# Reading a nanobody interface, mutation by mutation

The target is a GAD-related domain-containing protein, possibly a single domain of it: MPESIALQPFVDAYPPDPGVRVPGEAFLAYGVAHFPEALIELWRAHGLGFYGDQQIALVDPGVWTDSLQTWLGTGVTSIPFAVTSFGHIYHYDHVDGADRIQCLDPHFQNNVVIPGDMTDFFNQHLPSRSSHLADLRALRQGARDARGALAADEIYFFTPMLALGGQVRQENLDKGNGPVHLDIVHQMVRQHVHQR

The starting binder is a nanobody (VHH): AVQLQASGGGFVQPGGSLRLSCAASGFTFSSYNMGWFRQAPGKEREFVSAIDRLTGTGYYADSVKGRFTISRDNSKNTVYLQMNSLRAEDTATYYCAATKGYDFSAEEFDYWGQGTQVTVSS

The predicted pose of the binder on its target:
Amino acid sequence: MPESIALQPFVDAYPPDPGVRVPGEAFLAYGVAHFPEALIELWRAHGLGFYGDQQIALVDPGVWTDSLQTWLGTGVTSIPFAVTSFGHIYHYDHVDGADRIQCLDPHFQNNVVIPGDMTDFFNQHLPSRSSHLADLRALRQGARDARGALAADEIYFFTPMLALGGQVRQENLDKGNGPVHLDIVHQMVRQHVHQR
Amino acid sequence: AVQLQASGGGFVQPGGSLRLSCAASGFTFSSYNMGWFRQAPGKEREFVSAIDRLTGTGYYADSVKGRFTISRDNSKNTVYLQMNSLRAEDTATYYCAATKGYDFSAEEFDYWGQGTQVTVSS
Repeated sequence: MPESIALQPFVDAYPPDPGVRVPGEAFLAYGVAHFPEALIELWRAHGLGFYGDQQIALVDPGVWTDSLQTWLGTGVTSIPFAVTSFGHIYHYDHVDGADRIQCLDPHFQNNVVIPGDMTDFFNQHLPSRSSHLADLRALRQGARDARGALAADEIYFFTPMLALGGQVRQENLDKGNGPVHLDIVHQMVRQHVHQR
Repeated sequence: AVQLQASGGGFVQPGGSLRLSCAASGFTFSSYNMGWFRQAPGKEREFVSAIDRLTGTGYYADSVKGRFTISRDNSKNTVYLQMNSLRAEDTATYYCAATKGYDFSAEEFDYWGQGTQVTVSS
């Protein structure tokens, strides 16, 4: 039998997609220095990539760090570790002796703290009806039907973008590179605000 | 267009030293982790070293730890590999490469240089 890990309930709810890959020892050493053991265990058992038929990606933090810093400022110390198929960035740090998990929502320009530790996040928050994964399931399926599956680091988004008055409608769905799109959204929102 | 131009290879005796350079253009150098790979004839390309773009921390394959040192100079868009105590088994074409991530497997690198030959022989 496969060995059970602390995050097994997450894996059961969102099985790894084909193509997830266990990262090398340098990445795992980086992970040990920055993340709770439960996440390292998950990476060793299954790896980086899409889970739950592309509902969420476990990502290499280096790919998404610049996006987080662009949106939250260069003083941000938290590290991105997961991204939804619509570009919500989950990011982690350890503050005042406790895990802190936050979610950056590029569509509505908010950043919220998600209560609980890393185990609570994966095993309870993500499978709950209040998470983006459950809330966006139908839209993700529609986007996949219309635009195809995501490649690595791609996300679905709306054109026109929600930040500038676009609407949540199936016909507005598009896809592209996540970090590139998040840069564009940030630039356009800043430009729109400054022109008022 | 992205270019990674490796140089500094050559012939050296066992126990000798070489310093490789890789000059980069066409992308934002400071946003990338830089790395070195090597490939001997008839063998698979293997990881040698990489350097963290944020902290400057060097990562090394076990076979080169203590002998090789990676460094970078963002003002010159250049990554270096100082190779000391060279051995015959270090003979290979050395390639520099760039990635944003911390997974230093070859398939995760976005850009690759042409390579420079290092030959270690008596």

All structures and effects on binding here come from computation, not measurement. Residues are numbered sequentially along each chain, not by an antibody scheme.

The target site includes two helical stretches, one bearing Ala26, Phe27 and Tyr30, the other Gly62, Val63, Thr65, Asp66 and Gln69. Loops contribute Arg21, Pro23, Gly24 and Asp60.

At the start, binder Arg53 in CDR2 and Lys100 in CDR3 form salt bridges with target Asp66, while CDR3's Asp103 and Glu108 pair with target Arg21. Binder Tyr102 lies against target Phe27, Tyr30 and Gly62, and binder Tyr59 and Phe104 rest on target Ala26. Each round mutates the reference, meaning the best binder so far, and is compared with it.

## Round 1: Leu54Phe

Q: What does Leu54Phe do in CDR2?

A: It is predicted to stabilize the complex greatly. Leucine only grazes target Thr65, whereas phenylalanine packs against it. The broader ring probably covers this helix surface better. The variant becomes the reference.

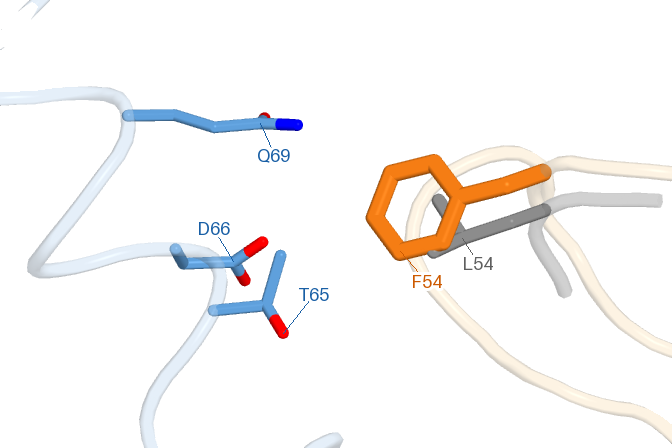
Leu54Phe beside target Thr65, Asp66 and Gln69, with the old side chain gray, the new one orange and target residues blue. In every panel, a dashed line is a polar contact in that particular model; the text counts only contacts that most of the models share.

## Round 2: Glu108Phe

Q: How does Glu108Phe, trading a CDR3 charge for a ring, fare?

A: Predicted affinity is higher. The salt bridge to target Arg21 gives way to a glancing contact, and binder Ser105 gains a hydrogen bond to that arginine. The bridge may be dispensable because binder Asp103 already offers Arg21 a countercharge. Phe108 is kept.

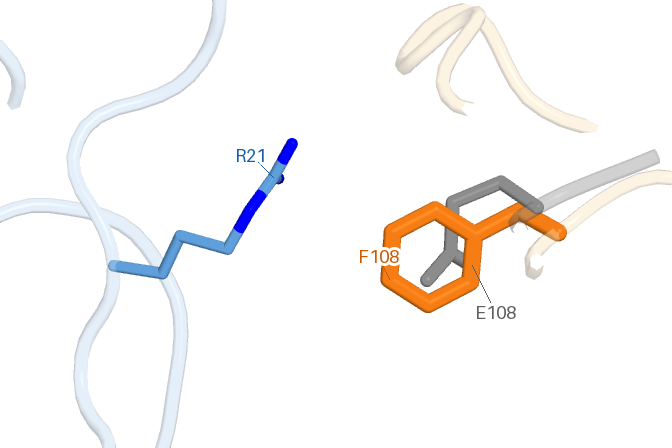
Glu108Phe beside target Arg21.

## Round 3: Phe104Tyr

Q: What follows when Phe104Tyr adds a hydroxyl in CDR3?

A: Predicted affinity is essentially unchanged. Either ring rests on target Ala26, so the hydroxyl seems to add little. Binder Tyr59 loses its contact with target Tyr30 at no evident net cost. The reference keeps Phe104.

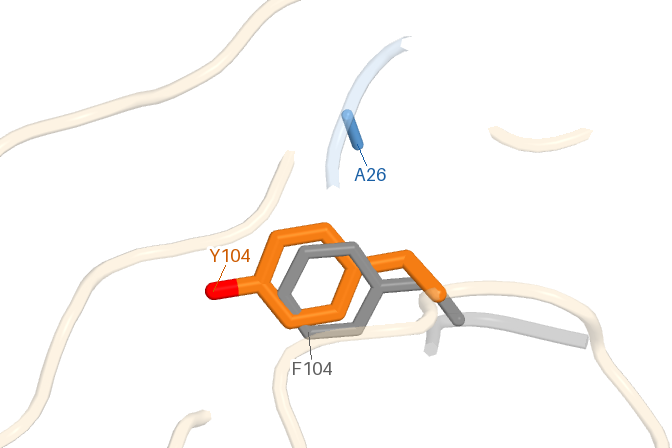
Phe104Tyr beside target Ala26.

## Round 4: Phe104Met + Ser105Pro

Q: What is the effect of Phe104Met + Ser105Pro in CDR3?

A: The pair is predicted to destabilize the complex. Methionine scarcely reaches target Ala26, and proline packs against target Arg21 without serine's hydrogen bond. New contacts from binder Tyr102 to the backbone of target Phe27, and from binder Asp103 to target Pro23 and Gly24, apparently fail to compensate. Either mutation could be responsible, and neither is kept.

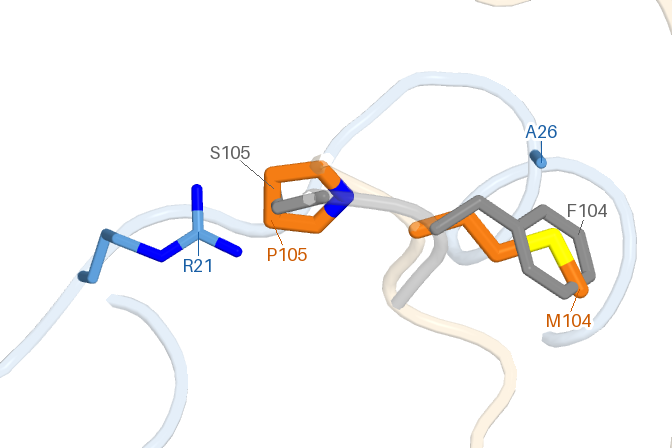
Phe104Met + Ser105Pro with target Arg21 and Ala26.

## Round 5: Lys100Asn + Ser105Asp

Q: How does a more negative CDR3, through Lys100Asn + Ser105Asp, compare?

A: It is inferior by the score. Position 100 gives up its salt bridge to target Asp66 and leans on target Val63, while position 105 turns its hydrogen bond with target Arg21 into a salt bridge. The bridge gained may be worth less than the one lost. The reference stands.

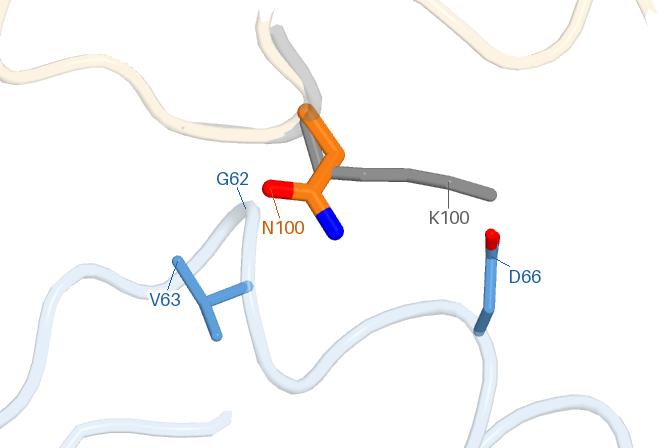
Lys100Asn with target Gly62, Val63 and Asp66.

## Round 6: Phe54Gln + Ser105Gln

Q: What happens with a glutamine in each loop, Phe54Gln + Ser105Gln?

A: Predicted affinity is lower. Gln54 merely brushes target Thr65 and Gln69, and Gln105 lacks serine's hydrogen bond to target Arg21, although binder Asp103 gains contacts with target Pro23, Gly24 and Phe27. A cost for losing the ring on Thr65 would fit round 1, but is not isolated here. Both mutations are dropped.

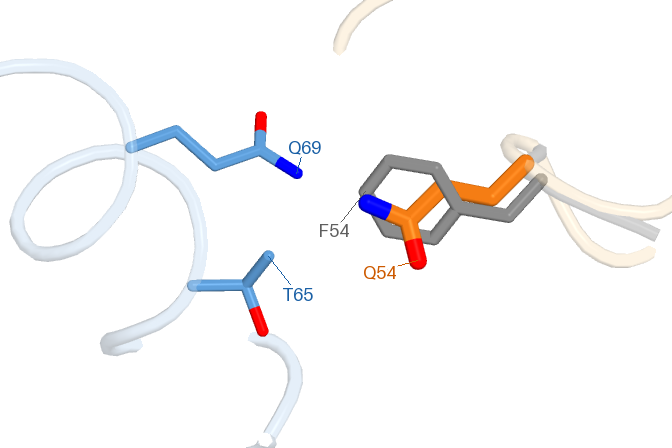
Phe54Gln beside target Thr65 and Gln69.

## Round 7: Gly101Asn + Ser105Leu

Q: What comes of enlarging two CDR3 residues with Gly101Asn + Ser105Leu?

A: The variant is superior by the score. Glycine hardly engages the target, whereas Asn101 sits against target Asp60 and hydrogen-bonds to it, as an amide readily does with a carboxylate. Leu105 forfeits the hydrogen bond to target Arg21, while binder Asp103 gains packing with target Pro23 and Phe27 and a hydrogen bond to the Gly24 backbone. The credit cannot be divided here, and both mutations enter the reference.

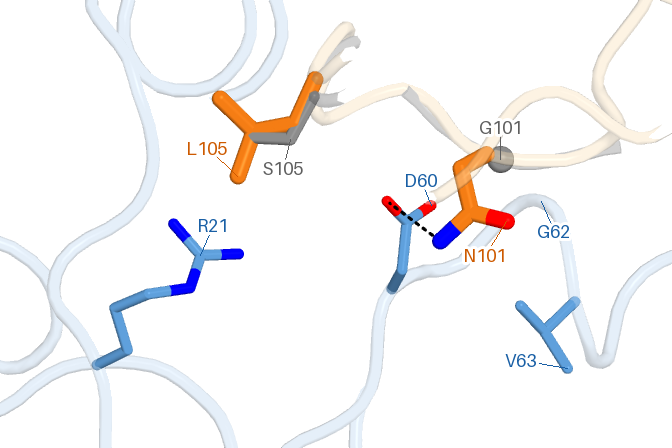
Gly101Asn + Ser105Leu with target Arg21, Asp60, Gly62 and Val63.

## Round 8: Tyr102Asn

Q: How does the complex respond to Tyr102Asn in CDR3?

A: Predicted affinity is far lower. Asparagine still touches target Phe27 and Tyr30 and adds a hydrogen bond to target Asp60, but contact with target Gly62 disappears, as does binder Tyr59's with Tyr30. A small amide probably cannot replace a broad ring against this aromatic patch. Tyr102 stays.

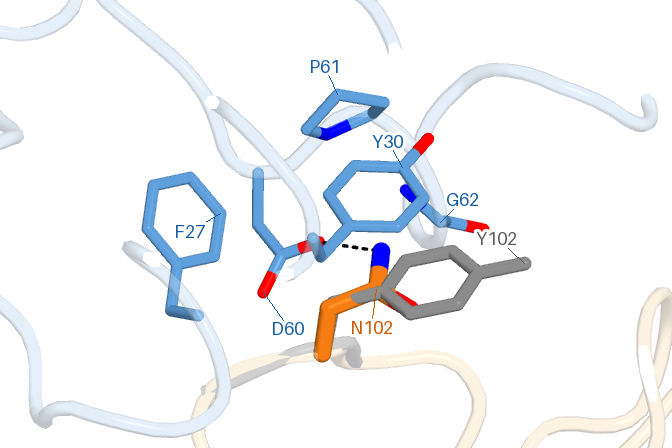
Tyr102Asn among target Phe27, Tyr30, Asp60 and Gly62.

## Round 9: Leu105Thr

Q: What does the smaller, polar side chain of Leu105Thr do in CDR3?

A: It is predicted to destabilize the complex. Leucine only skims target Arg21, and threonine makes no lasting target contact. Binder Asp103 also loses its contacts with target Pro23, Gly24 and Phe27, suggesting that position 105 acts through the loop's shape. Leu105 remains.

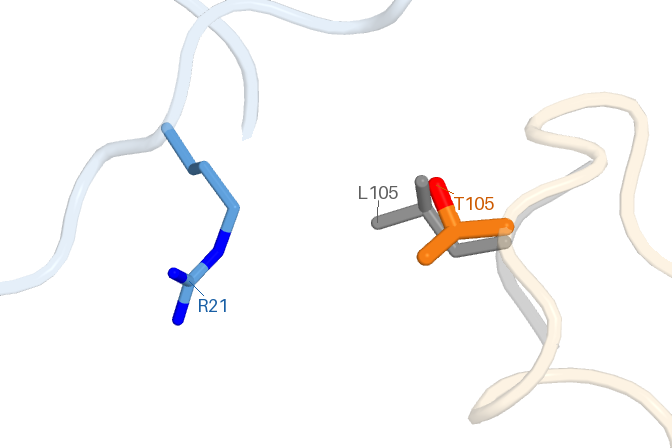
Leu105Thr near target Arg21.

## Round 10: Lys100Asn

Q: How does Lys100Asn fare on its own?

A: It is far inferior by the score. Asparagine settles against target Gly62 and Val63 in place of the salt bridge to target Asp66, and binder Asn101 loses its hydrogen bond to target Asp60. Lysine's reach and charge appear to secure this part of CDR3, so the reference is unchanged.

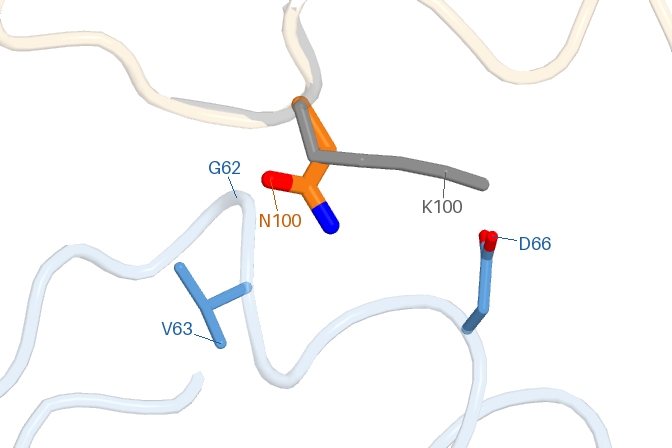
Lys100Asn beside target Gly62, Val63 and Asp66.

## Round 11: Asn101Pro + Tyr102Trp

Q: What results from Asn101Pro + Tyr102Trp in CDR3?

A: The pair is predicted to destabilize the complex severely. The variant cannot be placed reliably, so contacts offer no explanation. Proline removes the amide that bonds to target Asp60 and restricts the backbone, while tryptophan needs more room than tyrosine. Either might disturb the loop, and neither is carried forward.

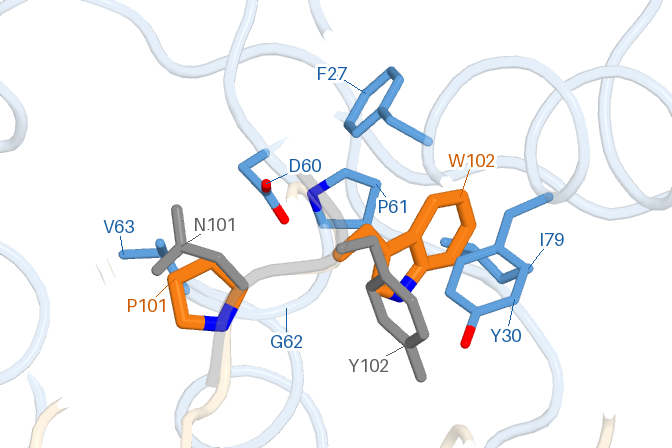
Asn101Pro + Tyr102Trp with target Phe27, Tyr30, Asp60 and Gly62.

## Round 12: Tyr102Leu

Q: How does an aliphatic side chain, from Tyr102Leu, compare with the ring?

A: Predicted affinity is lower. Leucine retains tyrosine's packing partners and backbone hydrogen bond to target Asp60, and adds target Pro61. Binder Phe54 gains contact with target Gly62, while binder Tyr59 leaves target Tyr30. The penalty is milder than with asparagine, suggesting that hydrophobic bulk partly replaces the ring. Tyrosine is retained.

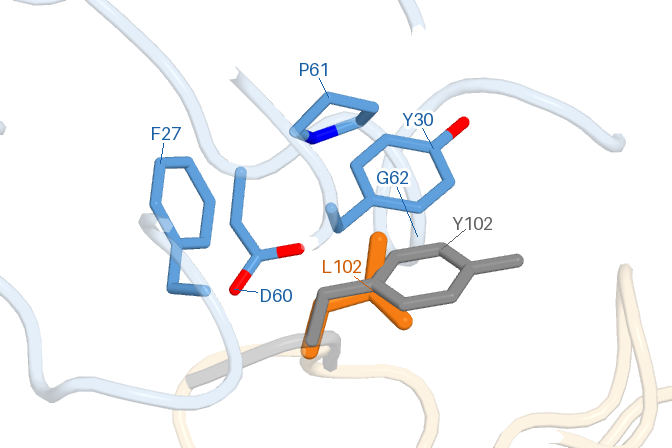
Tyr102Leu among target Phe27, Tyr30, Asp60, Pro61 and Gly62.

## Round 13: Tyr102Ile

Q: What about Tyr102Ile, which branches nearer the backbone?

A: This variant is inferior by the score. Its contacts shift as with leucine, and binder Leu105 also packs against target Arg21. Extra contacts do not ensure a better fit, and the target's Phe27 and Tyr30 may favor a flat aromatic partner. The reference holds.

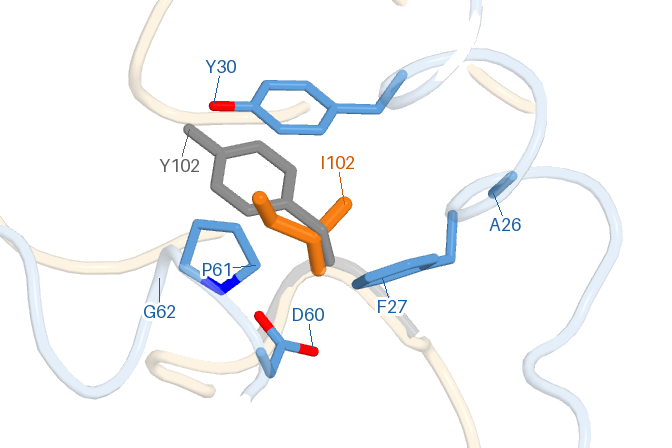
Tyr102Ile among target Ala26, Phe27, Tyr30, Pro61 and Gly62.

## Round 14: Arg53Lys

Q: What does Arg53Lys, exchanging one positive residue for another, do in CDR2?

A: It is predicted to destabilize the complex. Lysine hydrogen-bonds to the backbone of target Gly62 but misses the salt bridge with target Asp66. Arginine's longer reach and forked guanidinium group probably matter alongside its charge. Arg53 stays.

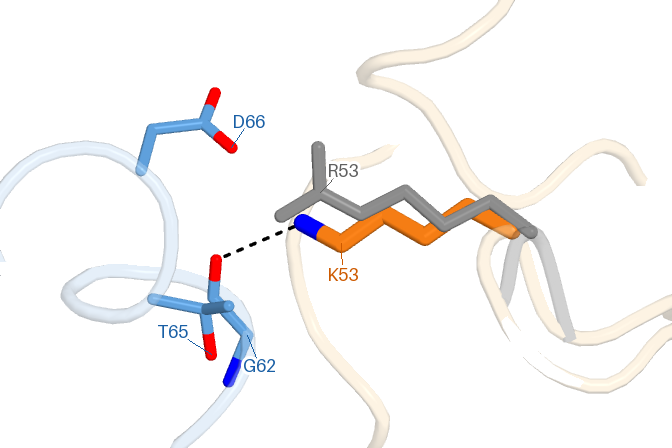
Arg53Lys with target Gly62, Thr65 and Asp66.

## Round 15: Arg53Asn

Q: Where does the short, neutral amide of Arg53Asn leave the design?

A: Predicted affinity is much lower. Asparagine loses the bridge to target Asp66 and finds no stable partner. Binder Phe54 moves from target Thr65 to Tyr30 and His34, and binder Asn101 loses its hydrogen bond to target Asp60, suggesting that the interface slips. The mutation is set aside.

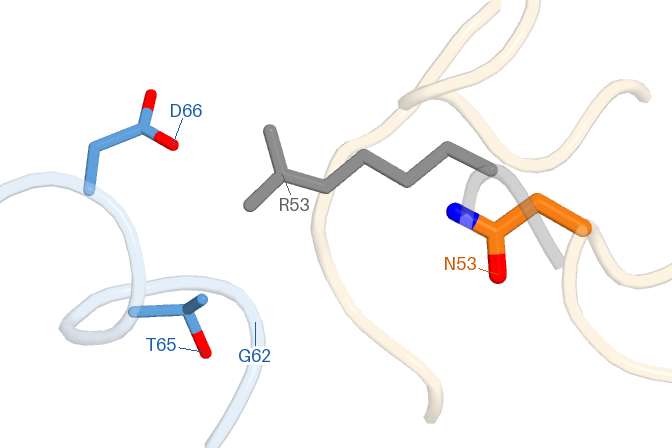
Arg53Asn near target Gly62, Thr65 and Asp66.

## Round 16: Arg53Tyr

Q: What happens when Arg53Tyr places a ring here?

A: The variant is far inferior by the score. Its modelled position is too uncertain for contacts to be read, though neutral tyrosine cannot reproduce the salt bridge to target Asp66. The reference keeps arginine.

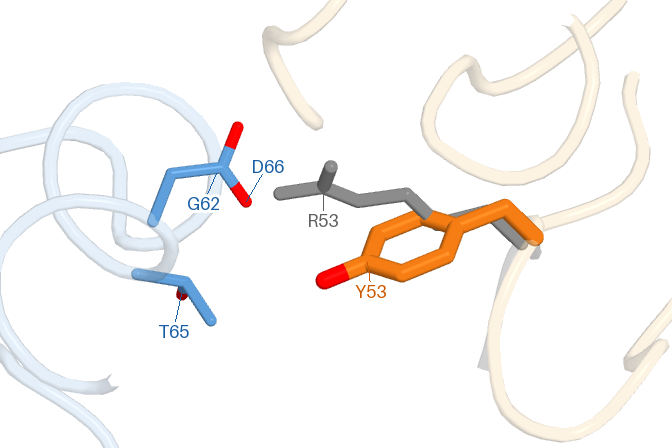
Arg53Tyr, laid onto the earlier design's pose, with target Gly62, Thr65 and Asp66.

## Round 17: Arg53Met

Q: How does the long, flexible side chain of Arg53Met perform?

A: It is predicted to destabilize the complex strongly, and is not kept. Methionine makes no persistent target contact in place of the bridge to target Asp66. All three neutral replacements cost more than lysine, which points to a need for positive charge.

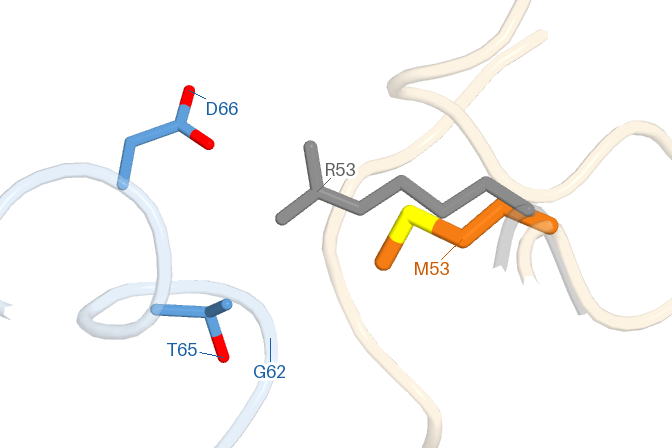
Arg53Met near target Gly62, Thr65 and Asp66.

## Round 18: Phe54Leu + Asn101Gly

Q: What follows when Phe54Leu + Asn101Gly restores two starting residues?

A: Predicted affinity is lower. Position 54 loses its packing against target Thr65 and Gln69, and position 101 its hydrogen bond to target Asp60. This agrees with rounds 1 and 7, without separating the two effects. The reference stands.

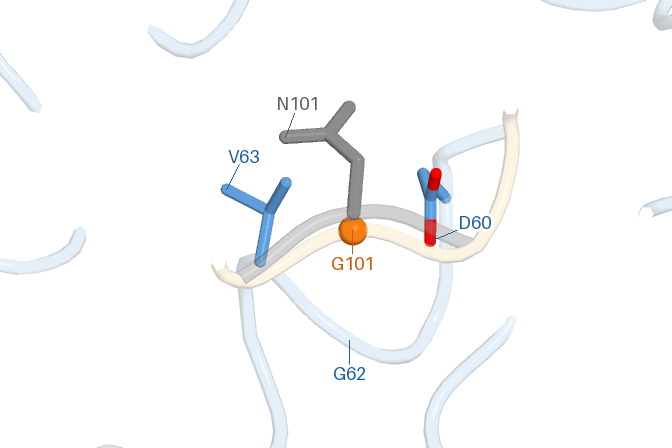
Asn101Gly with target Asp60, Gly62 and Val63.

## What this target wants from a binder

The best design is that of round 7, carrying Leu54Phe + Gly101Asn + Ser105Leu + Glu108Phe. Its interface is modelled with confidence, and its predicted affinity is far higher than the start's.

Its sequence is: AVQLQASGGGFVQPGGSLRLSCAASGFTFSSYNMGWFRQAPGKEREFVSAIDRFTGTGYYADSVKGRFTISRDNSKNTVYLQMNSLRAEDTATYYCAATKNYDFLAEFFDYWGQGTQVTVSS

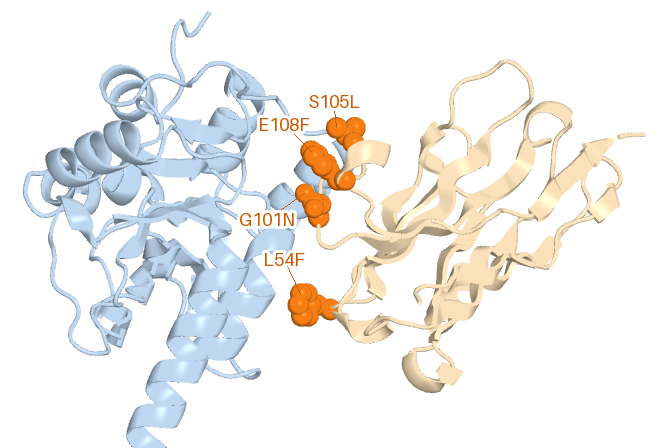
The whole final complex, with the target pale blue, the binder pale orange and side chains that differ from the start as orange spheres.

The predictions favor a binder with arginine at 53 and lysine at 100 facing target Asp66, tyrosine at 102 against target Phe27 and Tyr30, and phenylalanine at 54 over target Thr65 and Gln69.

Around this core, they favor binder Asn101, bonded to target Asp60, together with Leu105. Binder position 104 accepts phenylalanine or tyrosine on target Ala26, and position 108 does better with phenylalanine than glutamate. Binder Asp103 keeps a salt bridge to target Arg21, though no mutation tests it.

They argue against neutralizing position 53 or 100, replacing the ring at 102 with a small polar or aliphatic side chain, and placing threonine at 105.